The target is 3-dehydroquinate dehydratase from Candidatus Prometheoarchaeum syntrophicum.

Target sequence: MNAKIAVKRNAQYIEFRLDYYKKITEINSSKLSKLVKSVPVPVILTLKEVNEEIQLKIPEQKTIELIKKCIEAKPSFVDIETHNTKDNLKLIYSIAIKNGVGVIFSYHDFKSTPNEQDLMKMVSKIVKKCPSLENSSLNKSIPRSILKMVFFAQTFQDNKTILNICNKLDDLNINFICFNMGKKGLFSRIFSITKGAIISYAKLEETLHTAPGQISIKRFYYLYKKGEQSASKEIAGF

Starting minibinder: EEPFGVYVVFPKDFYGILSEFRNPEVLEELYDEFEKAVKEVEEEGDDDDDEDDLADLLLKLVAKIIRRF

Here is the predicted structure of the unmutated complex.
Amino acid sequence: MNAKIAVKRNAQYIEFRLDYYKKITEINSSKLSKLVKSVPVPVILTLKEVNEEIQLKIPEQKTIELIKKCIEAKPSFVDIETHNTKDNLKLIYSIAIKNGVGVIFSYHDFKSTPNEQDLMKMVSKIVKKCPSLENSSLNKSIPRSILKMVFFAQTFQDNKTILNICNKLDDLNINFICFNMGKKGLFSRIFSITKGAIISYAKLEETLHTAPGQISIKRFYYLYKKGEQSASKEIAGF
Amino acid sequence: EEPFGVYVVFPKDFYGILSEFRNPEVLEELYDEFEKAVKEVEEEGDDDDDEDDLADLLLKLVAKIIRRF
Repeated sequence: MNAKIAVKRNAQYIEFRLDYYKKITEINSSKLSKLVKSVPVPVILTLKEVNEEIQLKIPEQKTIELIKKCIEAKPSFVDIETHNTKDNLKLIYSIAIKNGVGVIFSYHDFKSTPNEQDLMKMVSKIVKKCPSLENSSLNKSIPRSILKMVFFAQTFQDNKTILNICNKLDDLNINFICFNMGKKGLFSRIFSITKGAIISYAKLEETLHTAPGQISIKRFYYLYKKGEQSASKEIAGF
Repeated sequence: EEPFGVYVVFPKDFYGILSEFRNPEVLEELYDEFEKAVKEVEEEGDDDDDEDDLADLLLKLVAKIIRRF
């Protein structure tokens, strides 16, 4: 539905947030497979354990069972939160690889952006805990593991902190997604890609909500226009 | 089924205009100009519902910098 519109507007990936589905705990692999096949682009299936907007909270062990069903549907990636135990992270990774599914290991801080020293300590802990993140970018044919870290920007300077972390992750040969959320995080959300991030997120204008710093797919398309002469007049006149 | 789609742009080649900002000096100039512009908007009057205006401002600054190449 909305995903098909986004694909027509040049979305390269579609992420489905399954935690907005009221009956997600009762879902079967057939329904998930239909969802993955509903669009002609790579799909990310993401299930958060907690969704406060619909008052959903899923026990950790049930979440792992549901992620296994997501893997059976053969998306391009599943997302698993890094707070899960090391054993569960290894289990999900093993199952995903057997099914040709990549894994995004995700961390979110909805309150702040730590300093660079604390962020690099966090990276070290996550890399030790999560399979195959170390040197993951060196396998250029298939990125199987991606580190995702997103932090709320309390100040404009938080963008520079995150962009510096992106440089360090790139130097470590890690596949990553790393940017700021919030109104003050617009800069790193757009420019993390220039520092080696794999993916940037955009919103569909028809479903526009207050998502500070998020840029529309149309504006991203102008920025990513391949090989064409400068479109500076069109960029300035939107 | 779901109220949201999160839509991503995956960098396959280069990002056209954005590729110039892989140069750290060019990116730092943009950062400094955008920071100044944001501060000027805040000093003239706070407006929390102008997120699209900030994106438009940033893209205008991108265009300005790119035209010098």

All structures and binding effects described here were computed, and none was measured in an experiment.

The first step, V6A+I66R, was predicted to strengthen binding and became the working design. On the binder's strand, V6 had only grazed the target, whereas A6 made a backbone hydrogen bond with target E15 and packed against Y201. In the second helix, I66 had no steady partner, but the long, polar R66 hydrogen-bonded to the backbone of target L223, while binder I17 lost its own bond to that residue. Either replacement could have supplied the gain.

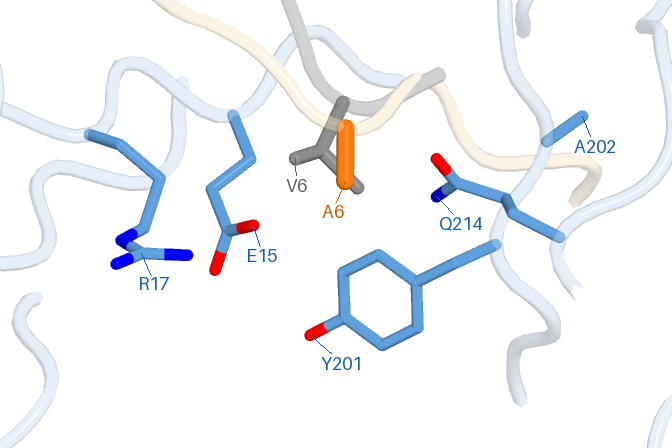
V6A near target E15 and Y201, with the old side chain gray, the new one orange and target residues blue. Throughout, dashed lines are the polar contacts of just the one model drawn; some don't hold up in repeat predictions, and the text doesn't count them.

Y7W+D47Y ranked neither higher nor lower and was not kept. Strand residue Y7 had packed against several target residues, including A3 and I14, with a backbone hydrogen bond to A202. W7 instead bonded to the E15 backbone and lay against R17 and Y20, apparently an even trade. Loop position 47 had no lasting contact in either form.

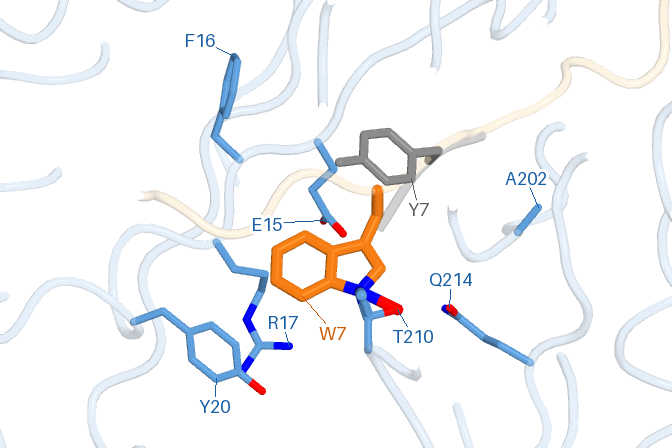
Y7W with target E15, R17, Y20 and A202.

V8I+D52E+L59F left predicted binding about the same, so the working design stayed. I8 only brushed the target, losing the valine's backbone bond to Q12, and E52 lost the aspartate's salt bridge to target R219. In the same helix as E52, F59 retained the leucine's packing on target Y222 and L223, but not R219. The contacts did not explain why these losses cost so little.

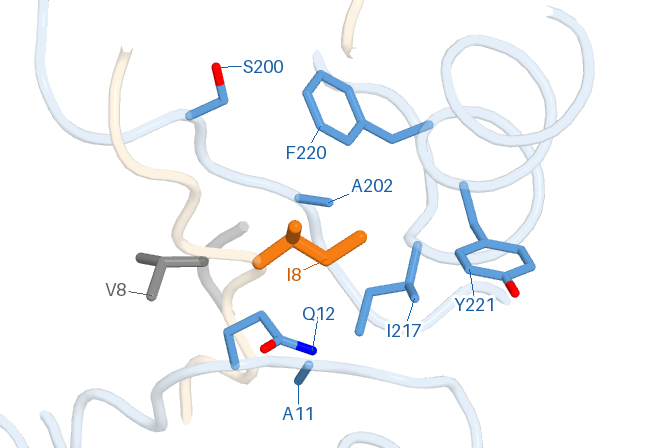
V8I with target A11, Q12, S200 and A202.

With F14S+I17A+D52S, the ranking again held level and nothing was carried forward. In the loop after the binder's strand, S14 gave up the ring's packing on target Q12 and Y221, while A17 still reached Y224 as isoleucine had. S52 could not form the salt bridge to R219, a second hint that this charge pair was dispensable.

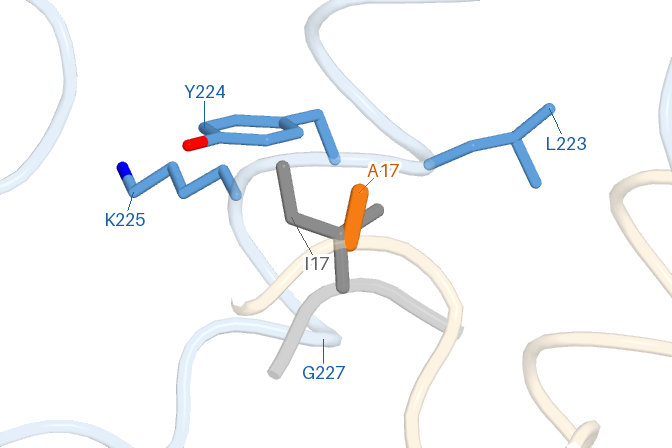
I17A beside target L223 and Y224.

P3S+V9A+F21H ranked far lower and was discarded. Binder P3 had lightly touched target R17 and Y20, V9 had shared a backbone hydrogen bond with S200, and F21 had packed on F191. The variant could not be placed reliably on the target, so its contacts were unknown. Alanine favors strands less than valine does, and histidine is more polar than phenylalanine, so either was a plausible cause.

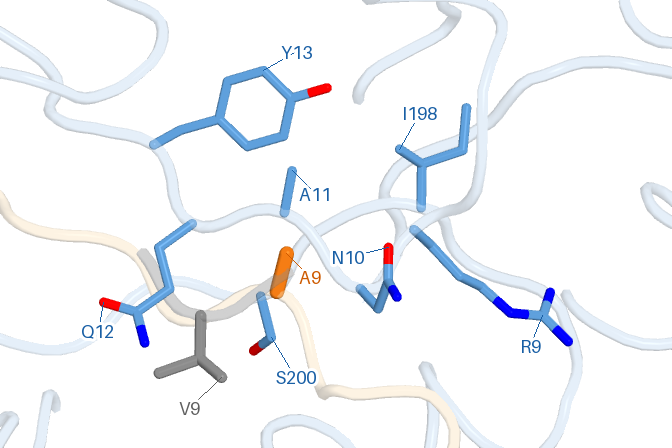
V9A near target Q12, Y13 and S200.

E2P+A55M+L58K was predicted to weaken binding greatly and was also dropped. P2 packed on target Y21 as glutamate had, and M55 traded target I215 for L186 while staying against R219. In the binder's second helix, L58 had covered target L186, F187 and F191, but K58 reached only L186. Putting a charge at this oily patch was the likeliest problem, though it was not tested alone.

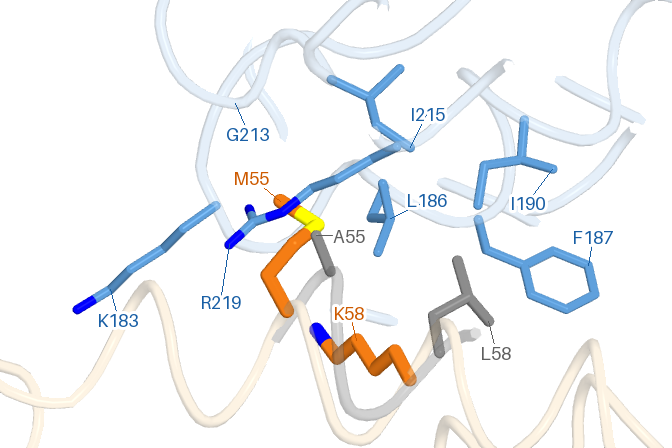
A55M and L58K with target L186, F187, I215 and R219.

E51Q+L54I made no appreciable difference to the ranking and was set aside. Near the start of the second helix, Q51 lost the glutamate's hydrogen bond to the backbone of target G213. Leucine and isoleucine at 54 both merely skimmed target L186, suggesting a tolerant edge of the interface.

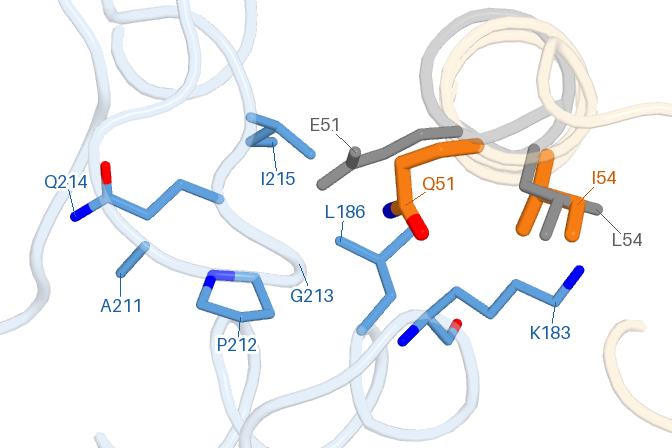
E51Q and L54I near target K183, L186 and G213.

The next step, E2K+R22Q, ranked lower, leaving the working design in place. Binder E2 had packed on target Y21, whereas K2 only grazed Y20. In the loop, Q22 rested on target T194 just as arginine had. The lost packing or the altered charges may have mattered, but the two replacements could not be separated.

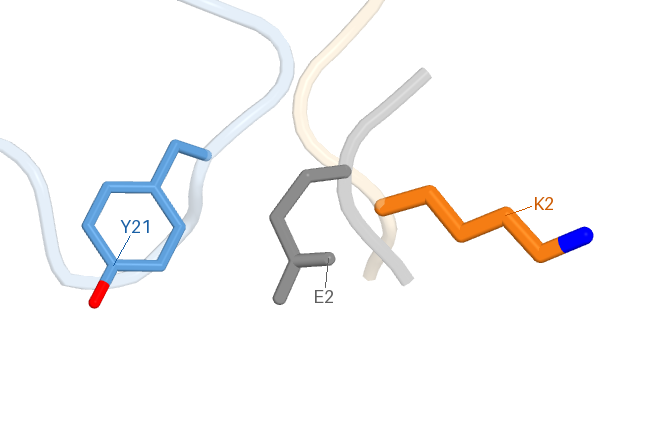
E2K beside target Y21.

E35V+D49L+L59F was predicted to strengthen binding and was adopted as the working design. In the first helix, V35 kept the contact with target F156, offering the ring a nonpolar neighbor in place of an acid. Loop residue D49 had lacked a steady partner, while L49 made a backbone hydrogen bond to target K183. F59 stayed on target R219 and L223 and exchanged Y222 for I190. Since L59F had already appeared in a neutral combination, it could not simply be given the credit.

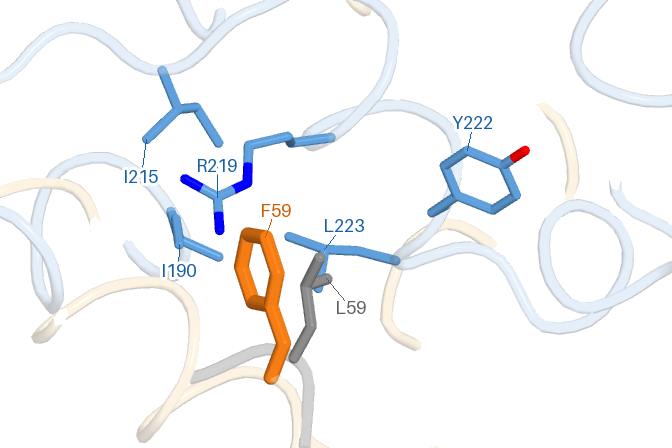
L59F among target I190, R219, Y222 and L223.

For P3D+V8I, predicted binding was essentially unchanged, and neither replacement was kept. D3 lost the proline's packing on target Y21. I8 packed against target A11, A202 and I217 as valine had, though without the backbone bond to A202. Either branched, nonpolar side chain seemed to suit this strand position.

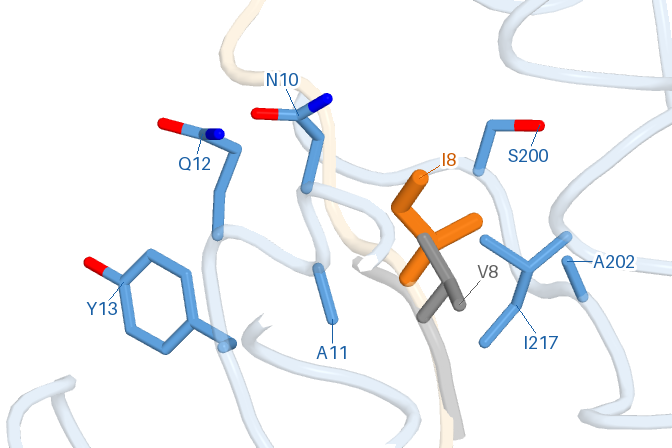
V8I with target A11, A202 and I217.

Y31W+L54E+F59V ranked lower and was rejected. In the first helix, W31 spread onto target Q157 and N159 but lost the tyrosine's hydrogen bond to the F156 backbone. E54 no longer packed firmly on target K183, despite their opposite charges. The smaller V59 retained L223 but let go of I190 and R219. Any of these losses could have outweighed the broader reach of tryptophan.

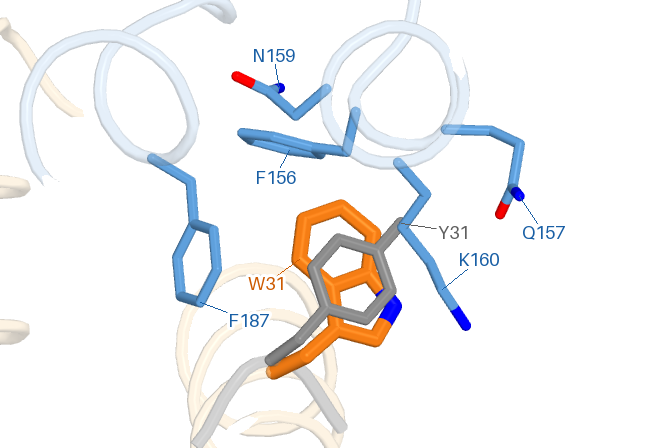
Y31W with target F156, Q157, N159 and K160.

E1S+Y7P scarcely moved the ranking, and the working design stood. The binder's first residue had little contact to lose. P7 kept the packing on target E15 and Y201 but lost R17 and Q214, suggesting that an aromatic ring was not required there.

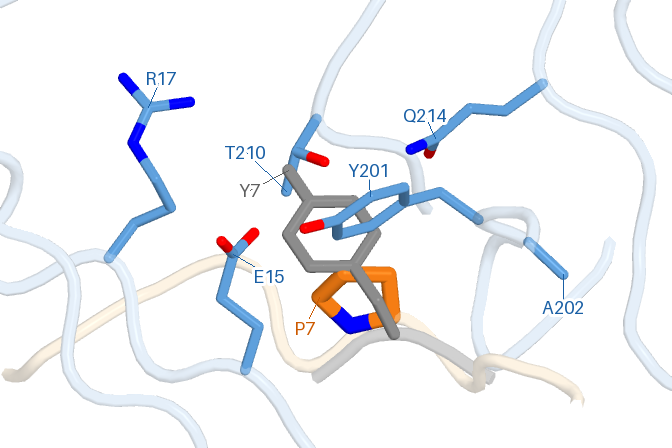
Y7P with target E15, R17, Y201 and Q214.

F21Q+Y31W+E51S was predicted to weaken binding sharply and was not retained. Polar Q21 made no lasting contact where phenylalanine had met target F191, and nearby binder residues 17, 18 and 22 lost packing too. W31 again lacked the hydrogen bond to target F156, and S51 lost the one to G213. Both combinations that replaced F21 had fared very poorly, which pointed to that ring as an anchor without proving it.

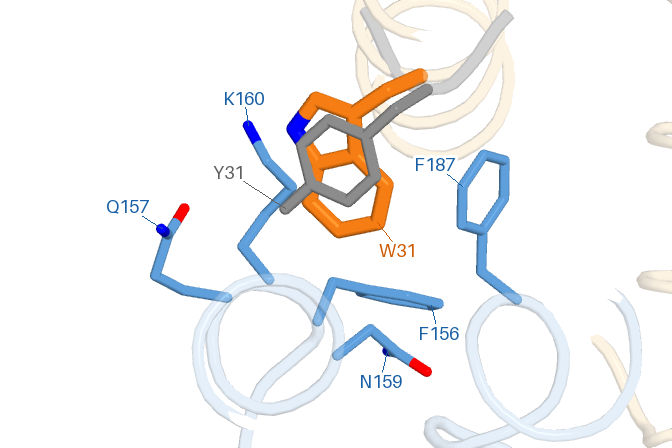
Y31W against target F156, K160 and F187.

E20D+L27F ranked much lower and was abandoned. Loop position 20 had no steady target contact with either acid. In the first helix, F27 kept the leucine's partners, target F187 and F191, and added L163. However, the binder shifted, with its L58 leaving target F191 and its F59 leaving I190. The larger ring may have crowded a patch that leucine already filled well.

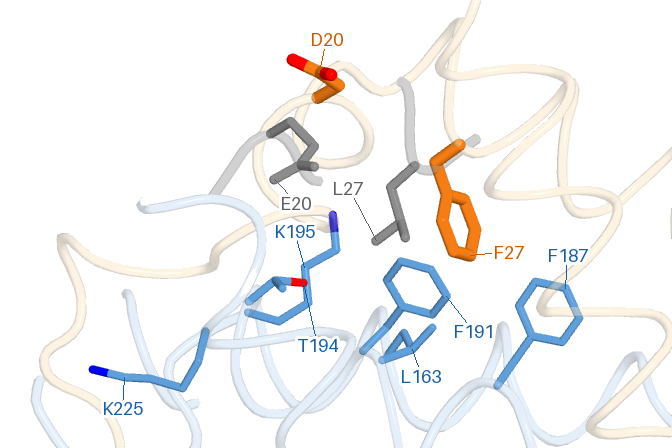
L27F and E20D with target L163, F187 and F191.

F34Y+A63R gave no clear change in predicted binding and was not taken up. In the first helix, Y34 kept the packing on target F156 and added F187, with no evident benefit. Position 63 in the second helix had no steady contact as alanine or arginine.

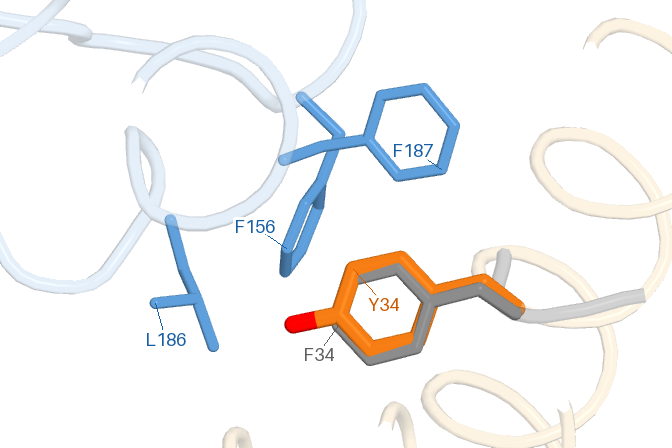
F34Y with target F156, L186 and F187.

The best design overall carried V6A+E35V+D49L+L59F+I66R. It ranked far higher than the starting binder, and its interface was predicted with confidence.

Final sequence: EEPFGAYVVFPKDFYGILSEFRNPEVLEELYDEFVKAVKEVEEEGDDDLDEDDLADLLFKLVAKIRRRF

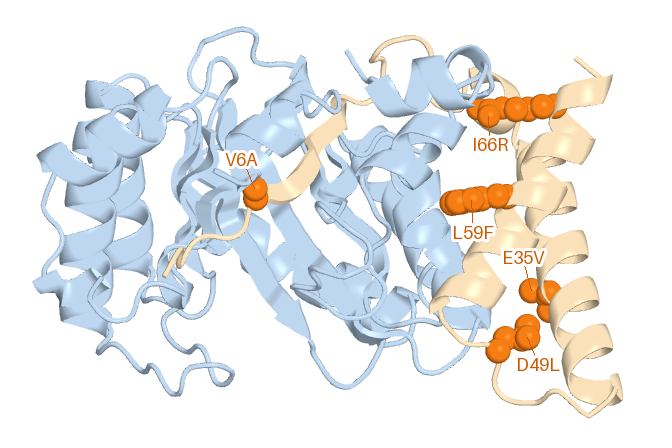
The final complex, with the target pale blue, the binder pale orange and side chains that differ from the start shown as orange spheres.

Taken together, the predictions favored nonpolar cover for the target's helical patch of L186, F187, I190 and F191. The binder supplied it with phenylalanine at 21 and 59 and leucine at 18, 27, 30 and 58. Target F156 was met by a hydrogen-bonding tyrosine at 31, an aromatic ring at 34 and valine at 35. Binder strand residues 8 to 10 paired with the target backbone at Q12, Y13, S200 and A202, while L49 and R66 added hydrogen bonds to K183 and L223.

Binder positions 7, 14, 17 and 52 appeared tolerant, and larger side chains at 47 and 63 gained nothing. The predictions argued most against polar or charged residues at 21 and 58 and extra bulk at 27, and also cast doubt on alanine at 9, tryptophan at 31, a small residue at 59 and the E2K+R22Q pair. Because every step combined replacements, these single-position preferences remained inferences.